Researcher: This site mixes two kinds of chemistry. On the target, a bacterial 4Fe-4S ferredoxin-type domain-containing protein, leucine and valine side chains sit among arginines and lysines, with glutamates on nearby loops. How does a binder cover the greasy parts while accommodating the charges?

The target sequence: MAESLNKEKARRAASHPDRPGDRCRAEPGAFRPVVNRNRCEAKGDCVEVCPYQVFEVARIESADFEALSLRGKLKVLVHGRKTAYTPNAAQCQACGLCVVACPEKAIALVPAPAPG

The starting design, a 92-residue helical minibinder: SPLIALHIQYLIDVQMEIQQDMQKLQQDKQELQQVQAQLAQAGGAEAAEVAKEVQHAKNNIVQDKERIHDKREEMEVVKRMLAEVKAAEAAQ

Computed backbone of the complex, before any changes:
């Protein structure tokens, strides 16, 4: 089992009173994190706390940049043209650590789209 | 200029966020004082539980200070970008 890159930050997130999903973990793939890129500042707390390595901070792709609000475009440029992606979203178990660890509150857990 | 206006509005918005964060910091400091007073009167297992609340309040204060620091640094970056935009438009 993979563990968080920053165990102390993960422990603080786990004890956070606003953490969703405390008693009801979900099967992998039932929920996925969604990043609000207009709020994301690419600080990487989500990468550090996620025990399943769902997130990656990377250079923002052109389509995602074009979809930002004008303020969101400036924010991304100010923070080095990077944003959080979820390449391993299928590994998410809805533990809620990323939701409470993000200093910008840019991450929400949503049900994964139903197949077909 | 639309670009100059965008940068100025961004600075205004961040300054407002700093003011809100400073209010949150003050509230969290008051919460810490309250839970520390509770700890002084608690005994046994109750004291251990209240001590966790004290640590949570301390963590909130650290996070508030980090957010304020980061936003002040962000303002300096945007101020530099604004100066560059003004210089580029003046050179047209």
């Amino acid at each position: 089992m993979a563990e968080s890159l920053n165990k102390e930050k993960a422990r603080r997130a786990a004890s956070h009173p606003d953490r969703p999903g405390d008693r009801c973990r979900a099967e992998p793939g039932a929920f996925r994190p969604v990043v609000n890129r207009n709020r994301c500042e690419a600080k990487g707390d989500c990468v550090e706390v996620c025990p399943y390595q769902v997130f990656e901070v990377a250079r923002i792709e052109s389509a995602d940049f074009e979809a930002l609000s004008l303020r969101g475009k400036l924010k991304v440029l100010v923070h080095g043209r990077k944003t959080a992606y979820t390449p391993n979203a299928a590994q998410c178990q809805a533990c809620g650590l990323c939701v409470v660890a993000c200093p910008e509150k840019a991450i929400a857990l949503v049900p994964a789209p139903a197949p077909g | 200029s639309p670009l100059i206006a965008l940068h100025i509005q961004y600075l205004i918005d961040v300054q407002m966020e700093i003011q809100q964060d400073m209010q949150k910091l003050q509230q969290d400091k008051q919460e810490l004082q309250q839970v520390q007073a509770q700890l002084a009167q608690a005994g046994g297992a109750e004291a251990a539980e209240v001590a966790k609340e004290v640590q949570h309040a301390k963590n909130n204060i650290v996070q508030d200070k980090e957010r304020i620091h980061d936003k002040r640094e962000e303002m300096e970056v945007v101020k530099r970008m604004l100066a560059e935009v003004k210089a580029a438009e003046a050179a047209q």

Modeller: All structures and binding effects here are computed, not measured. Each trial substitutes residues in the parent, meaning the best binder so far, and is compared with it.

Researcher: Evaluate Y10->Q/E17->N/V78->F. On the binder's first helix, Y10 lies against target R71, L74 and K75, and E17 forms a salt bridge with R71. On its second, V78 meets the target's own V78. Better, worse or equivalent?

Modeller: A far worse predicted binder, with no reliable pose. Losing an aromatic ring, losing a charge and crowding a valine contact are all plausible causes, but they can't be separated.

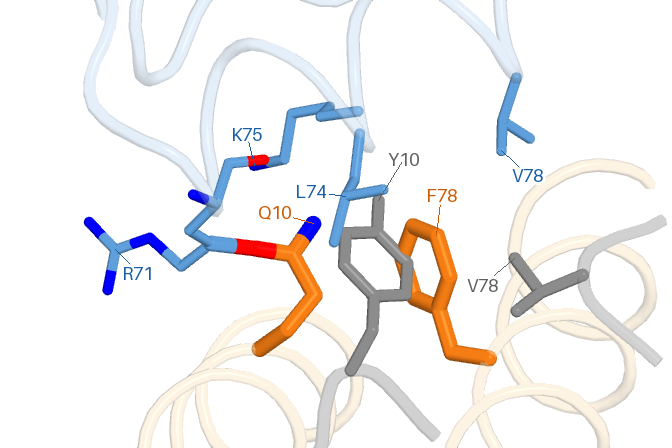
Y10->Q and V78->F near target R71, L74, K75 and V78, with old side chains gray, new ones orange and target residues blue. Throughout, dashed lines are the polar contacts of just the one model drawn; the text goes by what most predictions agree on, which may be fewer bonds.

Researcher: Binder E17 pairs with target R71, V77 touches target V78, and M81 covers target L74 and V78. With E17->Q/V77->F/M81->V, does the binder become less sticky?

Modeller: Yes, much less in the prediction, and its placement is uncertain. Valine may be too short to replace methionine, though the other substitutions could matter as much.

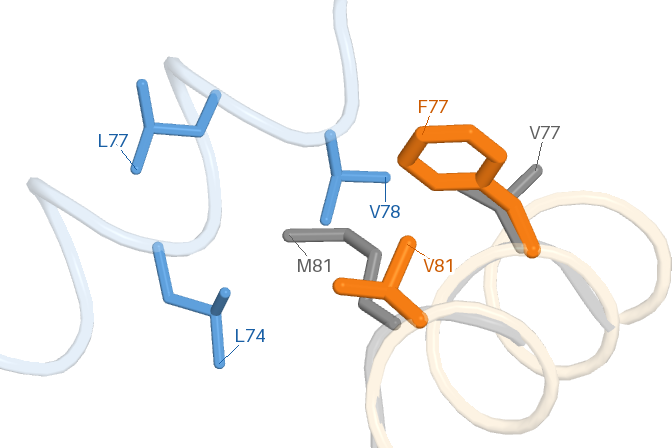
M81->V and V77->F overlaid on the parent's pose, beside target L74, L77 and V78.

Researcher: Binder D13 rests against target R71 in a salt bridge, and binder V78 touches target V78. Up, down or flat: binding after D13->M/V78->A?

Modeller: Predicted binding goes far down, leaving no trustworthy pose. Methionine cannot pair with arginine's charge and alanine offers little surface, so either could be responsible.

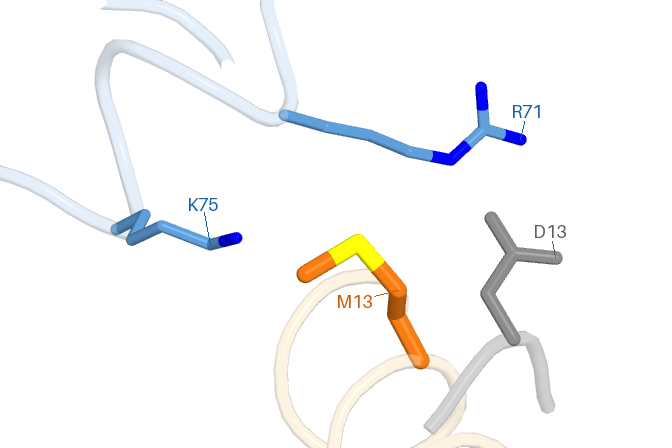
D13->M beside target R71 and K75.

Researcher: On the second helix, binder N59 leans on target R12, while N60 has no steady partner. Would N59->D/N60->D lose grip?

Modeller: No, its predicted grip tightens, and it becomes the parent. D59 keeps the R12 contact and adds a salt bridge to target R11, despite the like charge of target E8. D60 has no steady contact. Elsewhere, binder E74 gains a hydrogen bond to target H79, while binder L6 leaves target L70 and binder E17 leaves target R71. An acid facing two arginines is the likeliest benefit, although D59 isn't tested alone.

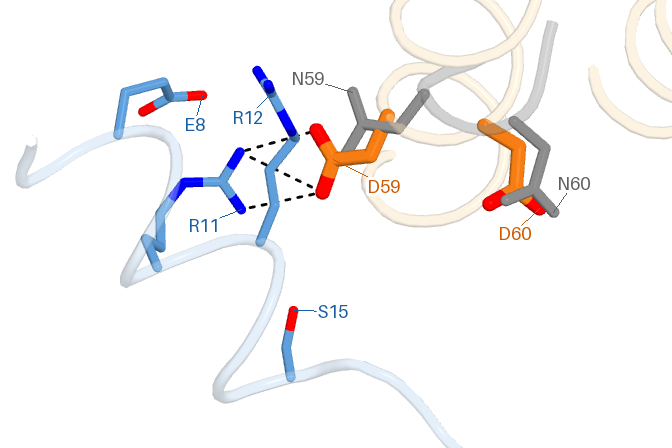
N59->D and N60->D near target E8, R11, R12 and S15.

Researcher: Evaluate Y10->F/E53->Q. Binder Y10 spans target R71, L74 and K75, and E53 makes no lasting contact. Better, worse or equivalent?

Modeller: A worse binder, as modelled. F10 touches the same residues, and Q53 stays free. Binder E17 and E74 even gain salt bridges, to target R71 and K75 respectively, so the contacts don't explain the decline. Tyrosine's hydroxyl or the charge at 53 may matter.

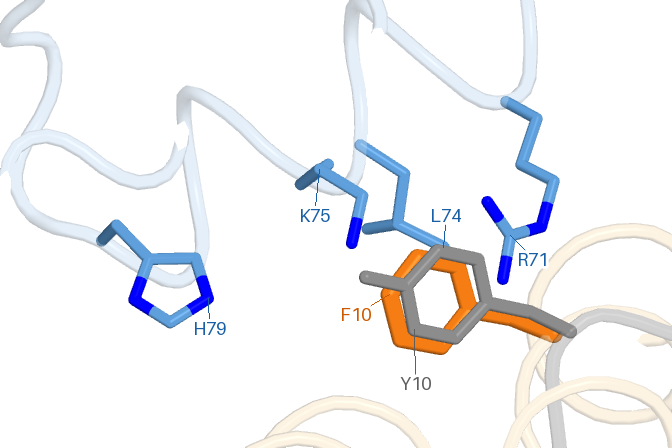
Y10->F among target R71, L74, K75 and H79.

Researcher: Binder A5 has no steady partner, Q63 grazes target R12, and D70 forms a salt bridge with target K43. Does A5->M/Q63->M/D70->H make the binder less sticky?

Modeller: No, it is predicted to be about equally sticky, so the parent stays. M5 is free, M63 brushes target R12 and H16, and H70 touches K43 without the bridge. Binder L6 regains target L70. The bridge may be dispensable, or its loss offset.

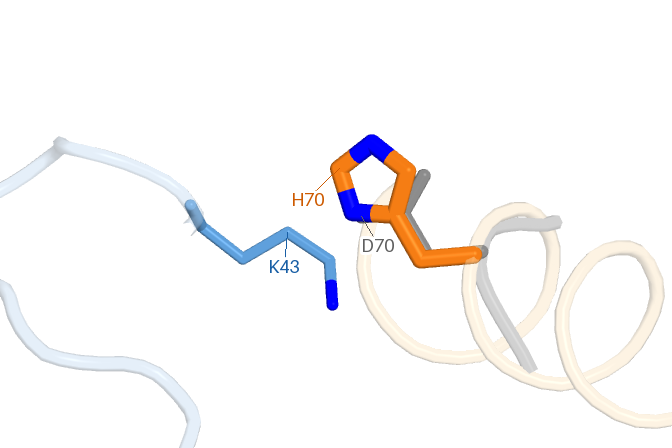
D70->H beside target K43.

Researcher: Up, down or flat after Q63->M/D64->P/E76->Q? All lie on the binder's second helix, where Q63 only skims target R12 and the other two lack steady contacts.

Modeller: Up, by prediction, and this is the new parent. M63 now settles against target A101 and P103, a nonpolar patch suited to methionine. P64 and Q76 have no steady partners. Binder L6 meets target L70 and binder V62 meets target R12, though binder E66 loses its bridge to R12 and binder E17 nears the like-charged target E104. M63 missed this patch in the previous trial, so perhaps the proline, which tends to bend helices, helps position it. No substitution can take sole credit.

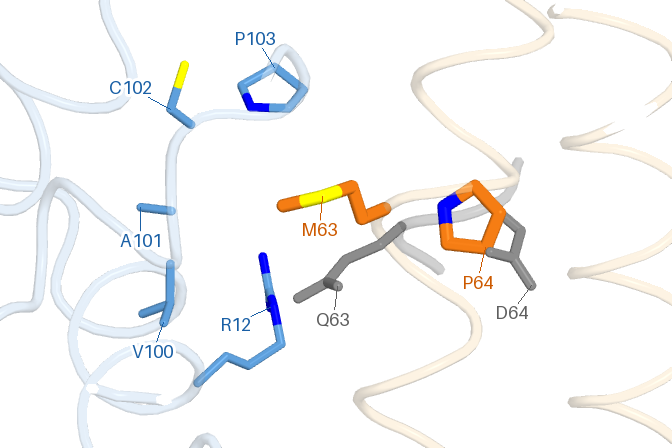
Q63->M and D64->P near target R12 and V100 through P103.

Researcher: Binder R67 lies on target P103, hydrogen-bonds to its backbone and pairs with target E104. Binder E74 touches target V78 and hydrogen-bonds to H79, near target E41. Binder M81 covers target L74 and V78. Would R67->L/E74->Q/M81->Y lose grip?

Modeller: Yes, the predicted grip loosens greatly, and no dependable pose emerges. Leucine can make neither of arginine's polar bonds, which makes it one suspect among three.

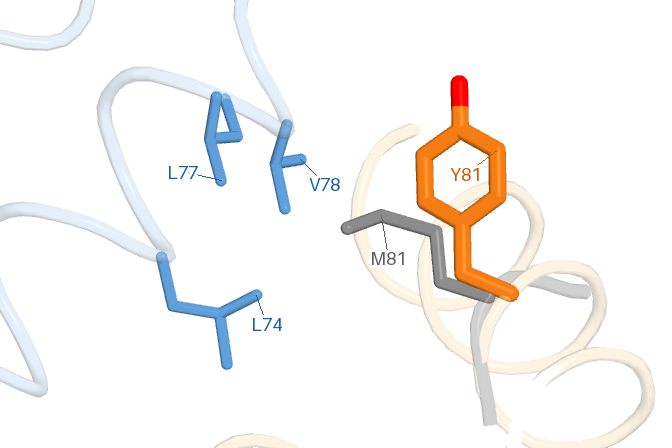
M81->Y overlaid on the parent's pose, beside target L74, L77 and V78.

Researcher: Evaluate D13->N/E74->R. Binder D13 pairs with target R71, and binder E74 bonds to target H79 while sitting close to the acidic target E41. Better, worse or equivalent?

Modeller: Far worse in the prediction, with the binding position unresolved. Arginine might complement E41, but target K43 and K75 are nearby too. Removing both acids plausibly suits this basic surface poorly.

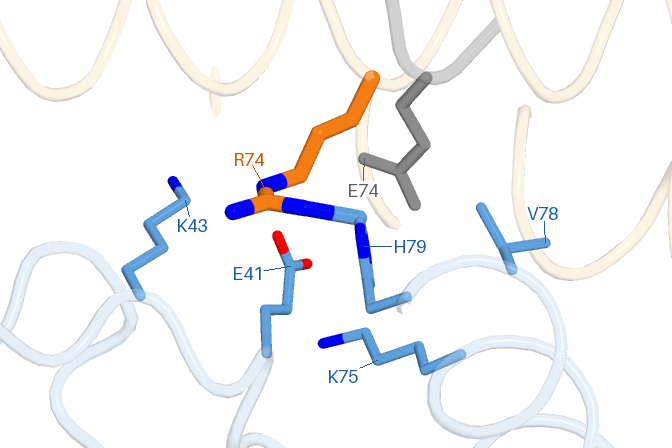
E74->R among target E41, K43, K75, V78 and H79.

Researcher: Binder M63 sits on target A101 and P103, whereas P2 and E31, on the first helix, have no regular partners. Is P2->M/E31->R/M63->Y less sticky?

Modeller: No, predicted stickiness is about the same, and the parent is kept. M2 and R31 stay free, Y63 lies against target H16 instead, and binder M81 loses target L74. The ring's new contact may compensate for those given up.

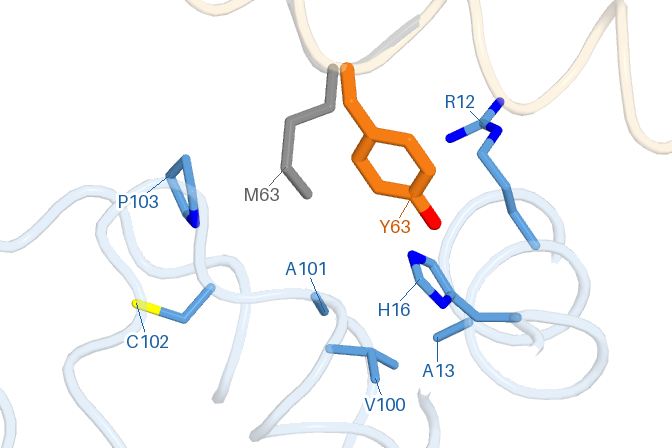
M63->Y near target R12, H16, A101 and P103.

Researcher: Up, down or flat after P2->M/D59->N/M63->E? Binder P2 is free, D59 engages target R11 and R12, and M63 covers target A101 and P103.

Modeller: Sharply down, as computed. None of the new residues holds a steady contact. Binder V62 also loses target R12, and binder K71 its bridge to target E41. M2 was tolerated in the previous combination, so the likelier causes are losing the acid at 59, putting one by a nonpolar patch at 63, or both.

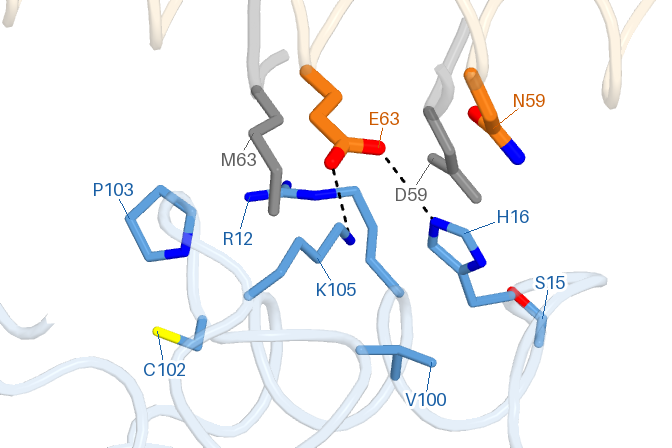
D59->N and M63->E near target R12, S15, H16 and P103.

Researcher: Would M63->I/V77->I lose grip? Binder M63 touches target A101 and P103, and binder V77 touches target V78.

Modeller: No, the expected grip stays about the same, and the parent stands. I63 keeps P103 but not A101, and I77 keeps target V78. Both positions seem to accept a similar hydrophobic side chain.

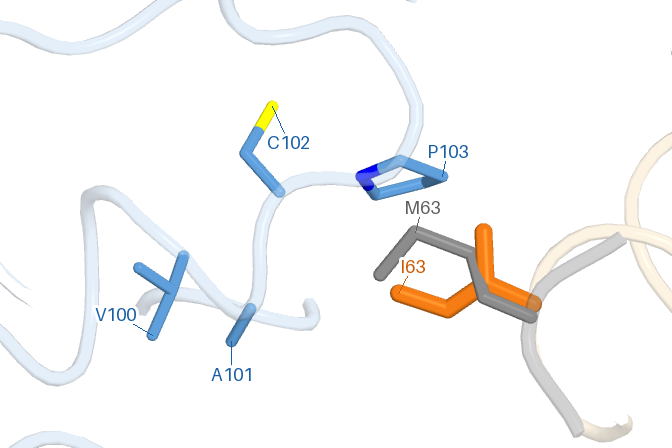
M63->I beside target V100, A101, C102 and P103.

Researcher: Evaluate Y10->R/K71->W. Binder Y10 lies across target R71, L74 and K75. Binder K71 bridges target E41 and E104, with target K43 and K75 close by. Better, worse or equivalent?

Modeller: A much worse predicted binder, without a credible pose. Arginine at 10 would face positive charges, and tryptophan cannot pair with the glutamates. Either may be enough.

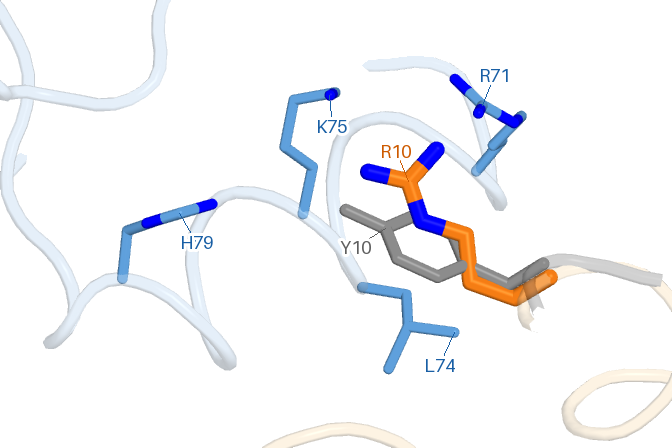
Y10->R overlaid on the parent's pose, among target R71, L74, K75 and H79.

Researcher: With Y10->D/M63->Q, is the binder less sticky? These replace its tyrosine on target R71, L74 and K75, and its methionine on target A101 and P103.

Modeller: Yes, far less by prediction, and the pose is again unreliable. Aspartate complements the nearby charges but cannot cover a leucine as a ring does. Glutamine at 63 was compatible with a pose in earlier parents, which points toward position 10 without proving it.

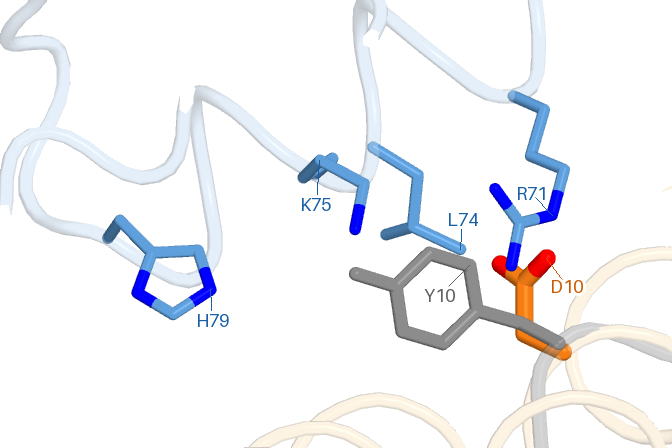
Y10->D overlaid on the parent's pose, among target R71, L74, K75 and H79.

Researcher: Binder D70 pairs with target K43, and binder M81 rests on target L74 and V78. Up, down or flat after D70->W/M81->F?

Modeller: Far down in the prediction. W70 touches target K43 and P103 without a salt bridge, and F81 adds target L77 to methionine's contacts, while binder M63 loses target A101. The earlier histidine variant tolerated losing that bridge, so the bulky rings may be disturbing the fit. Touching more residues need not help.

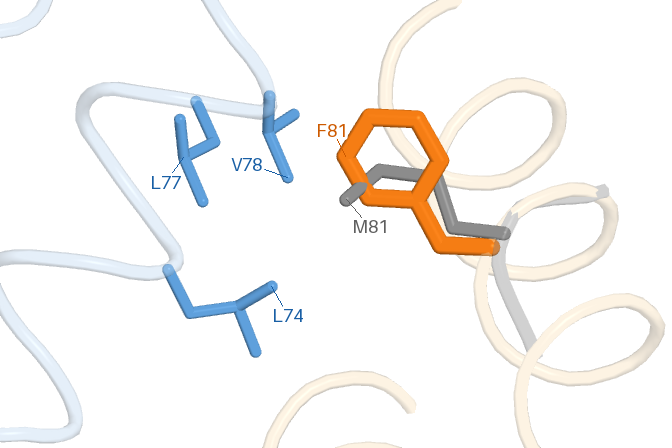
M81->F beside target L74, L77 and V78.

Researcher: Neither binder A5, on the first helix, nor K86, on the second, holds on to the target. Would A5->M/K86->M lose grip?

Modeller: No, the modelled grip is essentially unchanged, as is the parent. Neither methionine finds a steady partner, so the added hydrophobic surface presumably has nothing to cover.

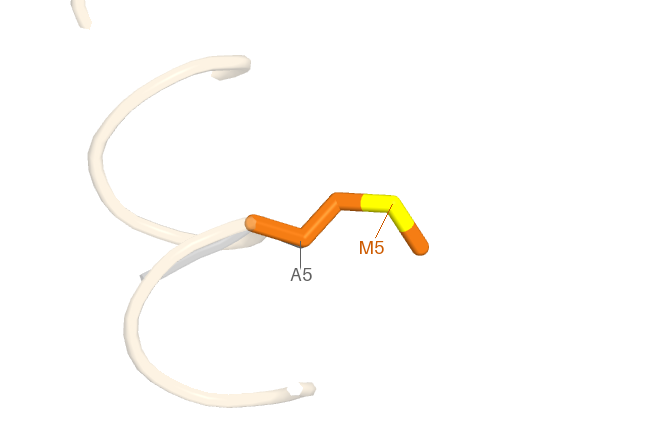
A5->M, with no target residue close enough to draw.

Researcher: Evaluate K29->M/A51->K/V62->I. Binder V62 leans on target R12, and the other two have no stable contacts. Better, worse or equivalent?

Modeller: Roughly equivalent, as predicted binding goes, so the parent remains. I62 keeps R12, while M29 and K51 stay free. Valine and isoleucine appear to serve equally against the arginine.

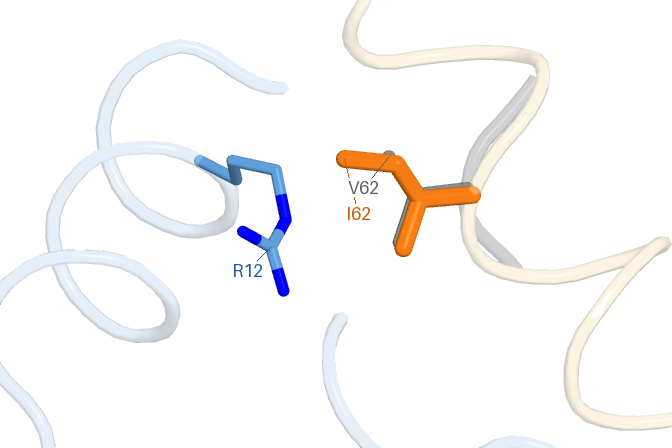
V62->I beside target R12.

Researcher: Which design is best overall, and what does this target want?

Modeller: The best carries N59->D/N60->D/Q63->M/D64->P/E76->Q. It is predicted to bind far better than the start, with a confidently modelled interface.

Its sequence: SPLIALHIQYLIDVQMEIQQDMQKLQQDKQELQQVQAQLAQAGGAEAAEVAKEVQHAKDDIVMPKERIHDKREEMQVVKRMLAEVKAAEAAQ

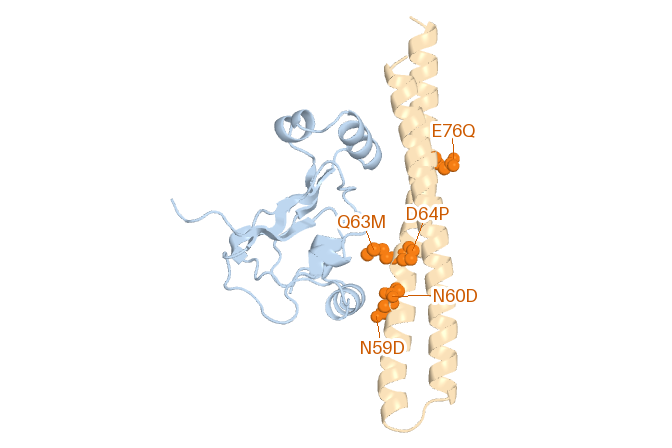
The final complex, with the target pale blue, the binder pale orange and side chains that differ from the start as orange spheres.

Modeller: The predictions favor hydrophobic cover for target L70, L74 and V78, supplied by binder L6, H7, V77, V78 and M81, with tyrosine at 10 spanning target R71, L74 and K75. They also favor an uncharged, largely nonpolar residue at binder 63, such as methionine on target A101 and P103, and valine or isoleucine at 62 against target R12.

Around that packing, the favored design matches charges locally. Binder D13, D59 and D70 face target R71, R11 and K43 respectively, and binder E74 bonds to target H79. Binder R67 and K71 serve the acidic loops, both reaching target E104 and the lysine also E41.

Most evidence comes from combined substitutions, so individual preferences are inferred. With that limit, the predictions argue against replacing Y10, stripping the charges at binder 13, 59, 67, 71 or 74, putting an acid at 63, and forcing large aromatics into 70, 77, 78 or 81.